Nanobody variants against iron-regulated protein A

The target was iron-regulated protein A (irpA) from Synechococcus elongatus: LITNQTIQGFVDQVVVPSYVSVAAGATQLEQALQTYQQAPTAANLEAARQAWRVARDRWEQTECFAFGPADSEGFDGAMDTWPIDRQGLKTAAAQPVEQREDSRKGFHAIEELLFAATEPTLSDRQHLVILATDLTKQAQGLVTRWQQASDQPAYRSVLLSAGSTDSAYPTLNAAGTEIVQGLVDSLSEVASEKIGGPLETQEPDRFESFVSRNTLSDLRNNWTGAWNVYRGQRSDGVAAGSLQQRLQQQHPVIAQQLDQQFATARQALWAIPEPIETNLASPRGKVAVLTAQTAIAAVSDTLERQVLPLVQ

The starting nanobody, numbered sequentially along its chain, was: EVQLVESGGGLVQPGGSLRLSCAASGFTFDWYAMGWFRQAPGQEREFVALISRSGNTKDYSDSAKGRFTISRDNAKNTVYLQMNSLKPEDTGVYFCAAKYGYKYYPFPASYDYWGQGTQVTVSS

Predicted starting complex, target first:
Amino acid sequence: LITNQTIQGFVDQVVVPSYVSVAAGATQLEQALQTYQQAPTAANLEAARQAWRVARDRWEQTECFAFGPADSEGFDGAMDTWPIDRQGLKTAAAQPVEQREDSRKGFHAIEELLFAATEPTLSDRQHLVILATDLTKQAQGLVTRWQQASDQPAYRSVLLSAGSTDSAYPTLNAAGTEIVQGLVDSLSEVASEKIGGPLETQEPDRFESFVSRNTLSDLRNNWTGAWNVYRGQRSDGVAAGSLQQRLQQQHPVIAQQLDQQFATARQALWAIPEPIETNLASPRGKVAVLTAQTAIAAVSDTLERQVLPLVQ
Amino acid sequence: EVQLVESGGGLVQPGGSLRLSCAASGFTFDWYAMGWFRQAPGQEREFVALISRSGNTKDYSDSAKGRFTISRDNAKNTVYLQMNSLKPEDTGVYFCAAKYGYKYYPFPASYDYWGQGTQVTVSS
Repeated sequence: LITNQTIQGFVDQVVVPSYVSVAAGATQLEQALQTYQQAPTAANLEAARQAWRVARDRWEQTECFAFGPADSEGFDGAMDTWPIDRQGLKTAAAQPVEQREDSRKGFHAIEELLFAATEPTLSDRQHLVILATDLTKQAQGLVTRWQQASDQPAYRSVLLSAGSTDSAYPTLNAAGTEIVQGLVDSLSEVASEKIGGPLETQEPDRFESFVSRNTLSDLRNNWTGAWNVYRGQRSDGVAAGSLQQRLQQQHPVIAQQLDQQFATARQALWAIPEPIETNLASPRGKVAVLTAQTAIAAVSDTLERQVLPLVQ
Repeated sequence: EVQLVESGGGLVQPGGSLRLSCAASGFTFDWYAMGWFRQAPGQEREFVALISRSGNTKDYSDSAKGRFTISRDNAKNTVYLQMNSLKPEDTGVYFCAAKYGYKYYPFPASYDYWGQGTQVTVSS
């Protein structure tokens, strides 16, 4: 099922461009926050808030391939730890960011200072620039770890050498297992934790991006990231050698089911009224959320039960 | 069969130290984030500490910060909790838990596998 073309397309058409896009978004957020600090107008606040949402969108499309450096070298923790330590964050402004626990930095630390009040204080604006500078450093570092060798090989090279005796991926199927498992993990996480947690507790702040009311966008971007991995590219169409194309050729019934399940999940996610955090309480919102939860779980279940065995 | 086996609990005086261990088997340890939770009699399980798959990200409850240290040894399939400056409020059964994937949360419902627990009693 998995070929060298499958792995190369995954890395070069999806993963690396996605992390480059995240780094560009983080840079734009940093610049917007610097401008806001220098000129704290309502327009500049809104521009900074929008820049955060754009950077967040790009980051959330990377969740299903957080294996490798994002996890093992602490980039995911530094960028995306949630819940945050709200009290510690308030007292951390004097603490060098590189000495902080992950719960006092990253996207959600920035979210807290940028969105929780009607407008940030002078101290918050100064702190936001420090946090955004670190976020940019982390996002750029992750791109570097995928693309450039140093005292460790570029992670692109680790994946593209799958099947060699010295690779972290001793077979093509080992790399394929990690790719498919990443899809399963990300989509099951959306269904069981990101949606399921708030449904079970009925607490709006159990939604990950409650503070900014951005959780629905996060979920839609998680779907988009999984869809891009499945198709082997970020643009429209189906990439040659992609998981989708290989399934269409070798297991057309599974491919047809999975294509339909992805489409049904998308339709359900985009039907949820915004913001998810306040609309969960309404009968219409609750039905829409439950429908999306079920549809996303179906994609993950098919990947786990029918696709994962094919790469193992 | 998945197993998480805690050890290192016991009776200790206030101000003392204990080191808990949790030996894992039956799954690919490197794919799991690990957590420590505790339960006092008549209380719900509460978060103590978590550590990412790689060991590079750690988080602690407010009561544990500065006193407890979580670590892991992926070569030995073992996670540890070093507990210093123990207080009577730390008394309870300590559970090791494993959650598949890259995301980790301080919520007990998020974890896939649980150990049987080890008793920690802090009393004068």

All structures were predicted, and each outcome came from scoring their interfaces rather than from measurement.

Step 1, S54R/F107G, ranked lower than the starting design. In CDR2, S54 had only grazed target D71 and S72, whereas F107 in CDR3 had rested against target W82, P83 and R206. The variant could not be placed reliably. Losing the ring was a plausible cause, but the two changes were not separated.

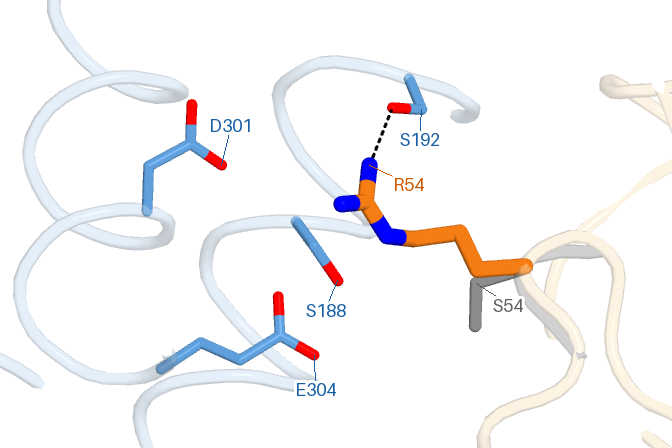
S54R near target S188, S192, D301 and E304, with the old binder laid onto the new pose, the old side chain gray, the new one orange and target residues blue. These views use one predicted model apiece and draw its polar contacts as dashes; only those that persist from model to model count as bonds in the text.

Predicted affinity fell with K103A/Y104R in step 2. Binder K103 had formed salt bridges with target D76 and D80 and lain against E63 and E189, while its CDR3 neighbour Y104 made little contact. No dependable pose emerged. Alanine cannot pair with those acids, which may explain the result, though the arginine could also have contributed.

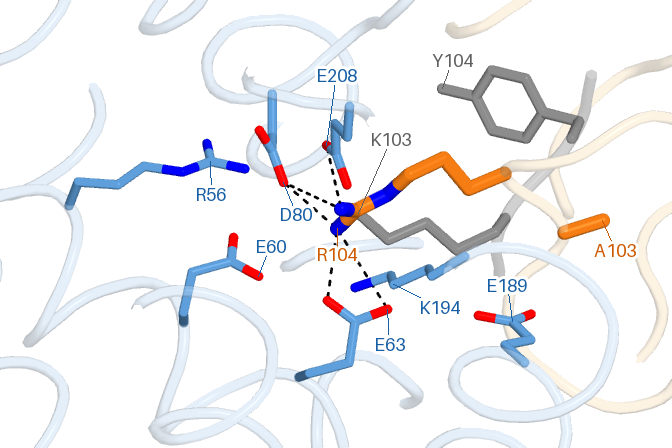
K103A/Y104R among target E60, E63, D80 and E189.

Step 3, G101K/F107Y, was inferior by the score. It put a long side chain on a CDR3 glycine beside target D185 and added a hydroxyl to the ring that had met target W82. The binding mode was uncertain, and neither change could be blamed alone.

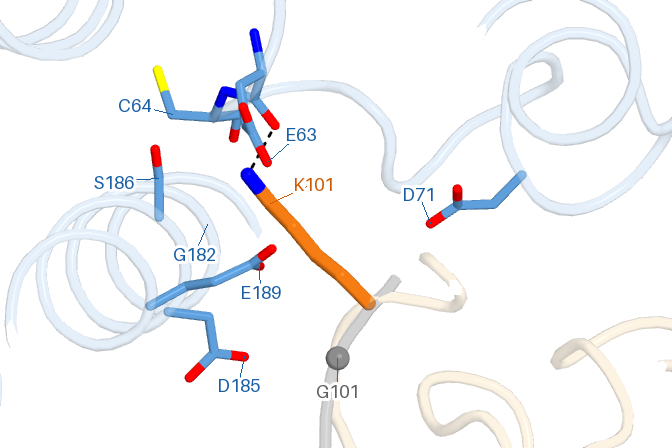
G101K with target E63, D71, D185 and E189.

In step 4, T57S/F107W ranked higher and became the parent sequence. Serine kept the CDR2 hydrogen bond to target D102, and tryptophan met target W82, P83 and R206 as phenylalanine had, while binder K103 lost its packing against target E63. The larger ring may have covered its patch more fully, but the gain belonged to the pair.

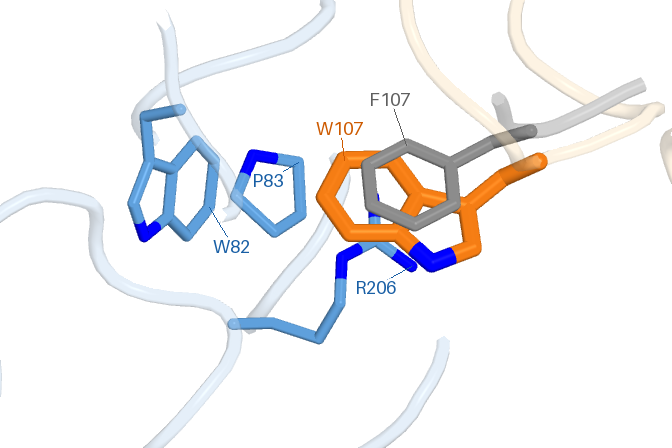
F107W beside target W82, P83 and R206.

S57Y/W107F lowered predicted affinity in step 5. The nanobody adopted a different pose, in which Y57 lay against target P83 instead of bonding to D102, and the restored phenylalanine met target G197 and T201. Since phenylalanine had occupied the original patch in the starting design, the bulky tyrosine was the likelier cause of the shift.

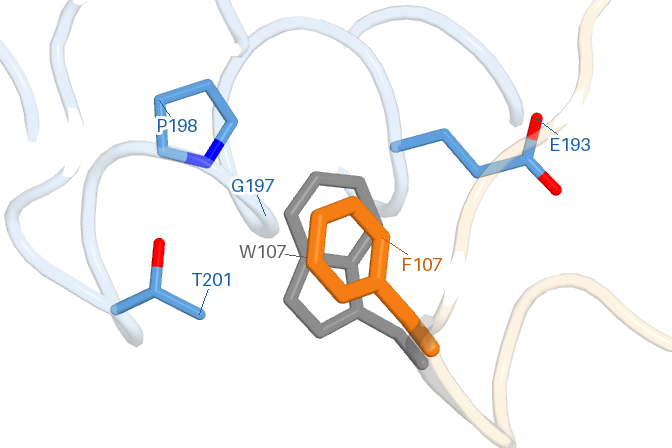
W107F near target E193, G197, P198 and T201, with the old binder laid onto the new pose.

With Y100R in step 6, predicted affinity rose, and the change was carried forward. The CDR3 tyrosine had hydrogen-bonded to target Q181 and leaned on Q181 and D185. Arginine instead formed salt bridges with target D185 and E304, suggesting that a long, positive side chain suited this acidic spot. Elsewhere, binder S54 gained a hydrogen bond to target D71, and binder Y102 lost contact with target D185.

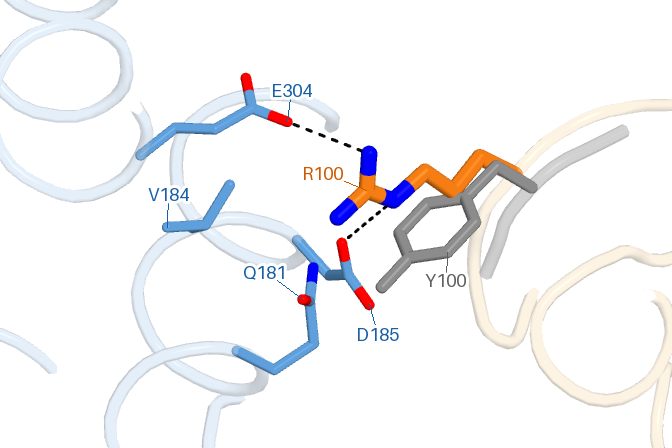
Y100R with target Q181, V184, D185 and E304.

Step 7, N56L, ranked about level with the parent sequence and was not kept. The CDR2 asparagine had touched target S72 and hydrogen-bonded to its backbone. Leucine settled against target E73 and G74, and binder S54 lost its hydrogen bond and packing with target D71. The new packing may have roughly offset those losses.

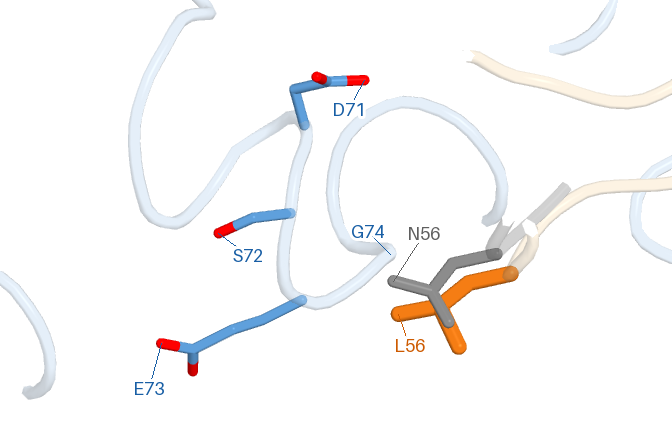
N56L alongside target D71, S72, E73 and G74.

S57Q, in step 8, ranked far lower. The longer glutamine contacted and hydrogen-bonded to target T81 in place of D102. Binder S54 again lost contacts with target D71, and binder W31 left target Q181, although binder R100 and W107 each gained an interaction. This hinted at a disturbed fit but did not explain the size of the drop.

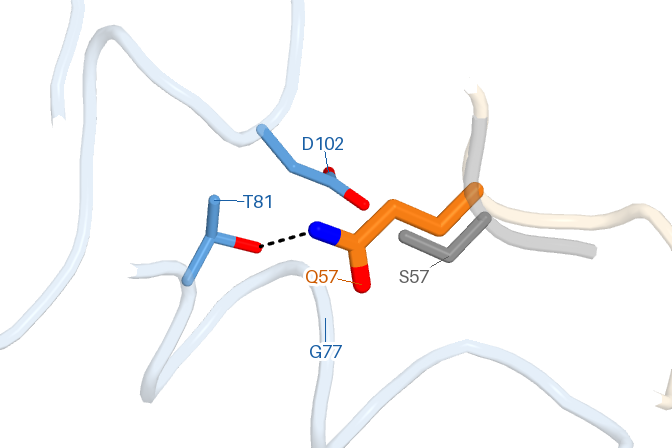
S57Q near target G77, T81 and D102.

Step 9 introduced G101S, and predicted affinity fell sharply. Glycine had made only slight contact with target D185, yet the serine variant had no reliable pose. The loop may need a backbone shape that glycine adopts readily, or lack room for a side chain there. Either reading would also fit the lysine in step 3.

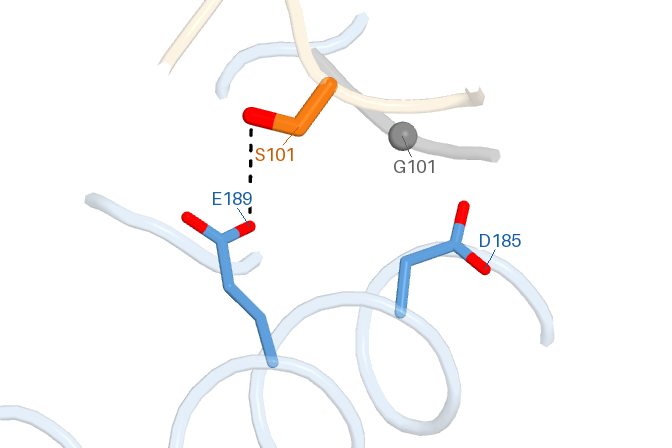
G101S beside target D185 and E189.

In step 10, N56G was far superior by the score and became the parent sequence. Glycine itself hardly touched the target, but its neighbours rearranged. Binder S52 and the backbone of S54 gained hydrogen bonds to target D71, while binder R53 left that residue and S54 gave up a bond to its backbone. Binder W31 also reached target T177. Glycine probably let CDR2 settle more favorably around the target aspartate.

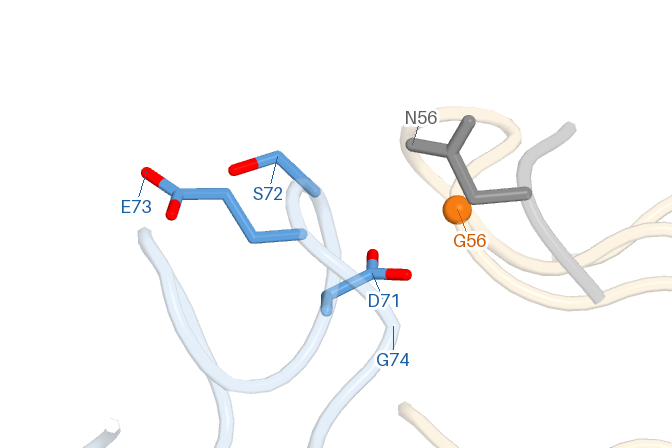
N56G alongside target D71, S72, E73 and G74.

Y102F left predicted affinity essentially unchanged in step 11, and the parent sequence stayed. Both rings lay against target C64, A66, F67 and G182, so the hydroxyl at this CDR3 position appeared dispensable. Binder W31 lost its contact with target T177 at no evident cost.

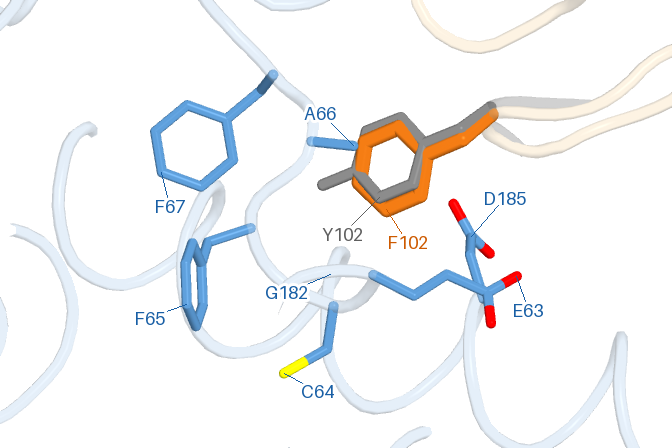
Y102F with target C64, A66, F67 and G182.

Step 12, Y102I, was comparable by the score and was not adopted. Isoleucine retained target A66 and F67 and met D71 instead of C64 and G182. Binder K103 regained target E63, while framework K65 stopped packing against target E101. Together with step 11, this suggested that hydrophobic bulk mattered more here than aromaticity.

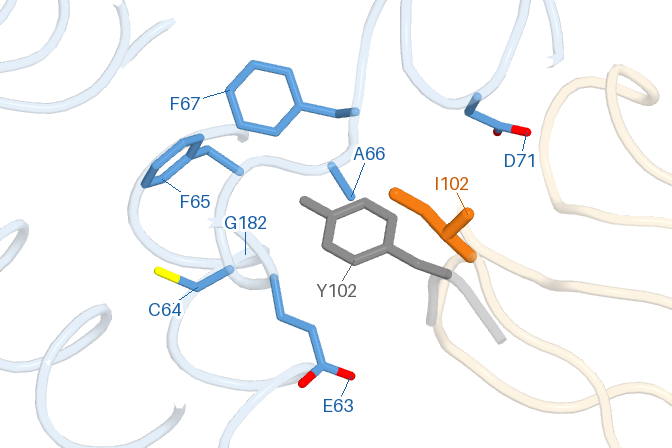
Y102I with target A66, F67, D71 and G182.

Y105R/P106I ranked lower in step 13. Binder Y105 had lain across target W82, E189 and E193, hydrogen-bonding to E189. Arginine kept the W82 contact and formed a salt bridge with E189 but no longer packed against either glutamate, while isoleucine met target P83 as proline had. Binder K103 came near the similarly charged target K194, and binder R100 lost its bridge to target E304. Loss of the flat ring, of proline's rigidity, or of both may have unsettled CDR3.

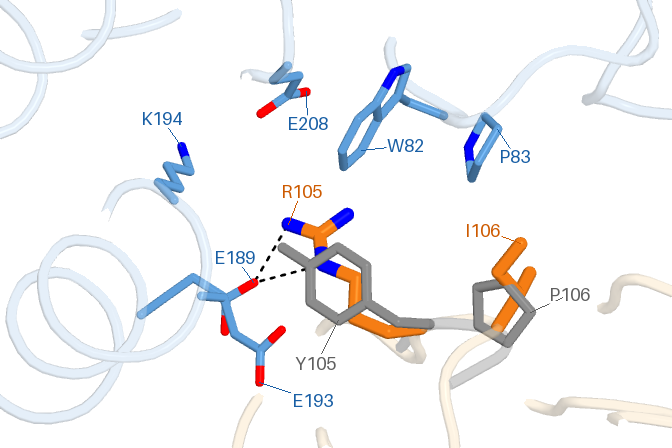
Y105R/P106I among target W82, P83, E189, E193 and K194.

Step 14, W107V, was far inferior by the score. Tryptophan had spanned target W82, P83 and R206, whereas valine only brushed R206. Binder K103 also lost its salt bridge to target D76, and binder Y105 its hold on target E189. A large ring here appeared to brace the rest of the loop, consistent with step 1.

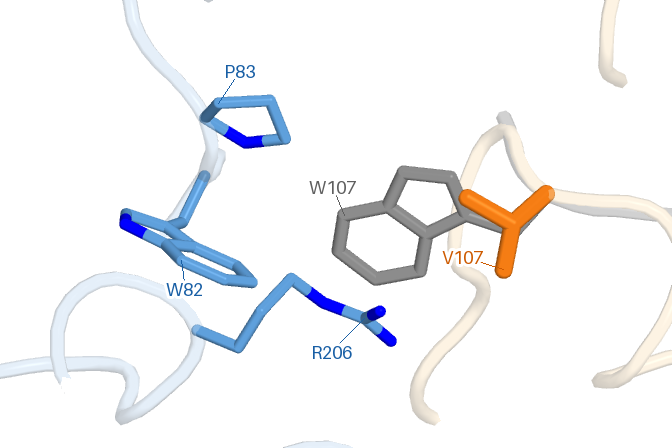
W107V beside target W82, P83 and R206.

The best design overall came from step 10, carried N56G/T57S/Y100R/F107W, and ranked far higher than the start, with a confidently predicted interface: EVQLVESGGGLVQPGGSLRLSCAASGFTFDWYAMGWFRQAPGQEREFVALISRSGGSKDYSDSAKGRFTISRDNAKNTVYLQMNSLKPEDTGVYFCAAKRGYKYYPWPASYDYWGQGTQVTVSS

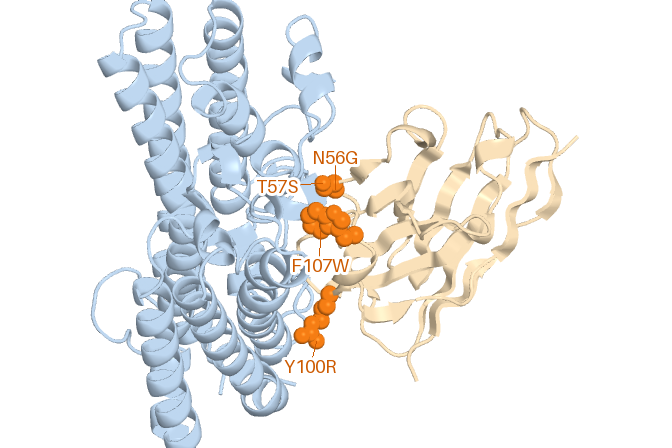
The whole final complex, with the target pale blue, the binder pale orange and side chains that differ from the start as orange spheres.

Overall, the predictions favored a CDR3 that combined positive charge with broad packing surfaces. Binder K99 paired with target E189, binder R100 with target D185 and E304, and binder K103 with target D76 and D80. Binder Y105, P106 and a large aromatic at 107, tryptophan in the best design, covered the region around target W82 and P83. Binder position 102 accepted tyrosine, phenylalanine or isoleucine against target A66 and F67. In CDR2, the predictions favored glycine at 56 and a small residue at 57, with S52 and S54 hydrogen-bonding to target D71.

They disfavored replacing binder G101, enlarging position 57 or putting a small residue at 107. Positive charge was no general remedy for this acidic surface: variants with new basic residues at binder positions 54, 101, 104 or 105 all ranked lower, though each also carried a second change.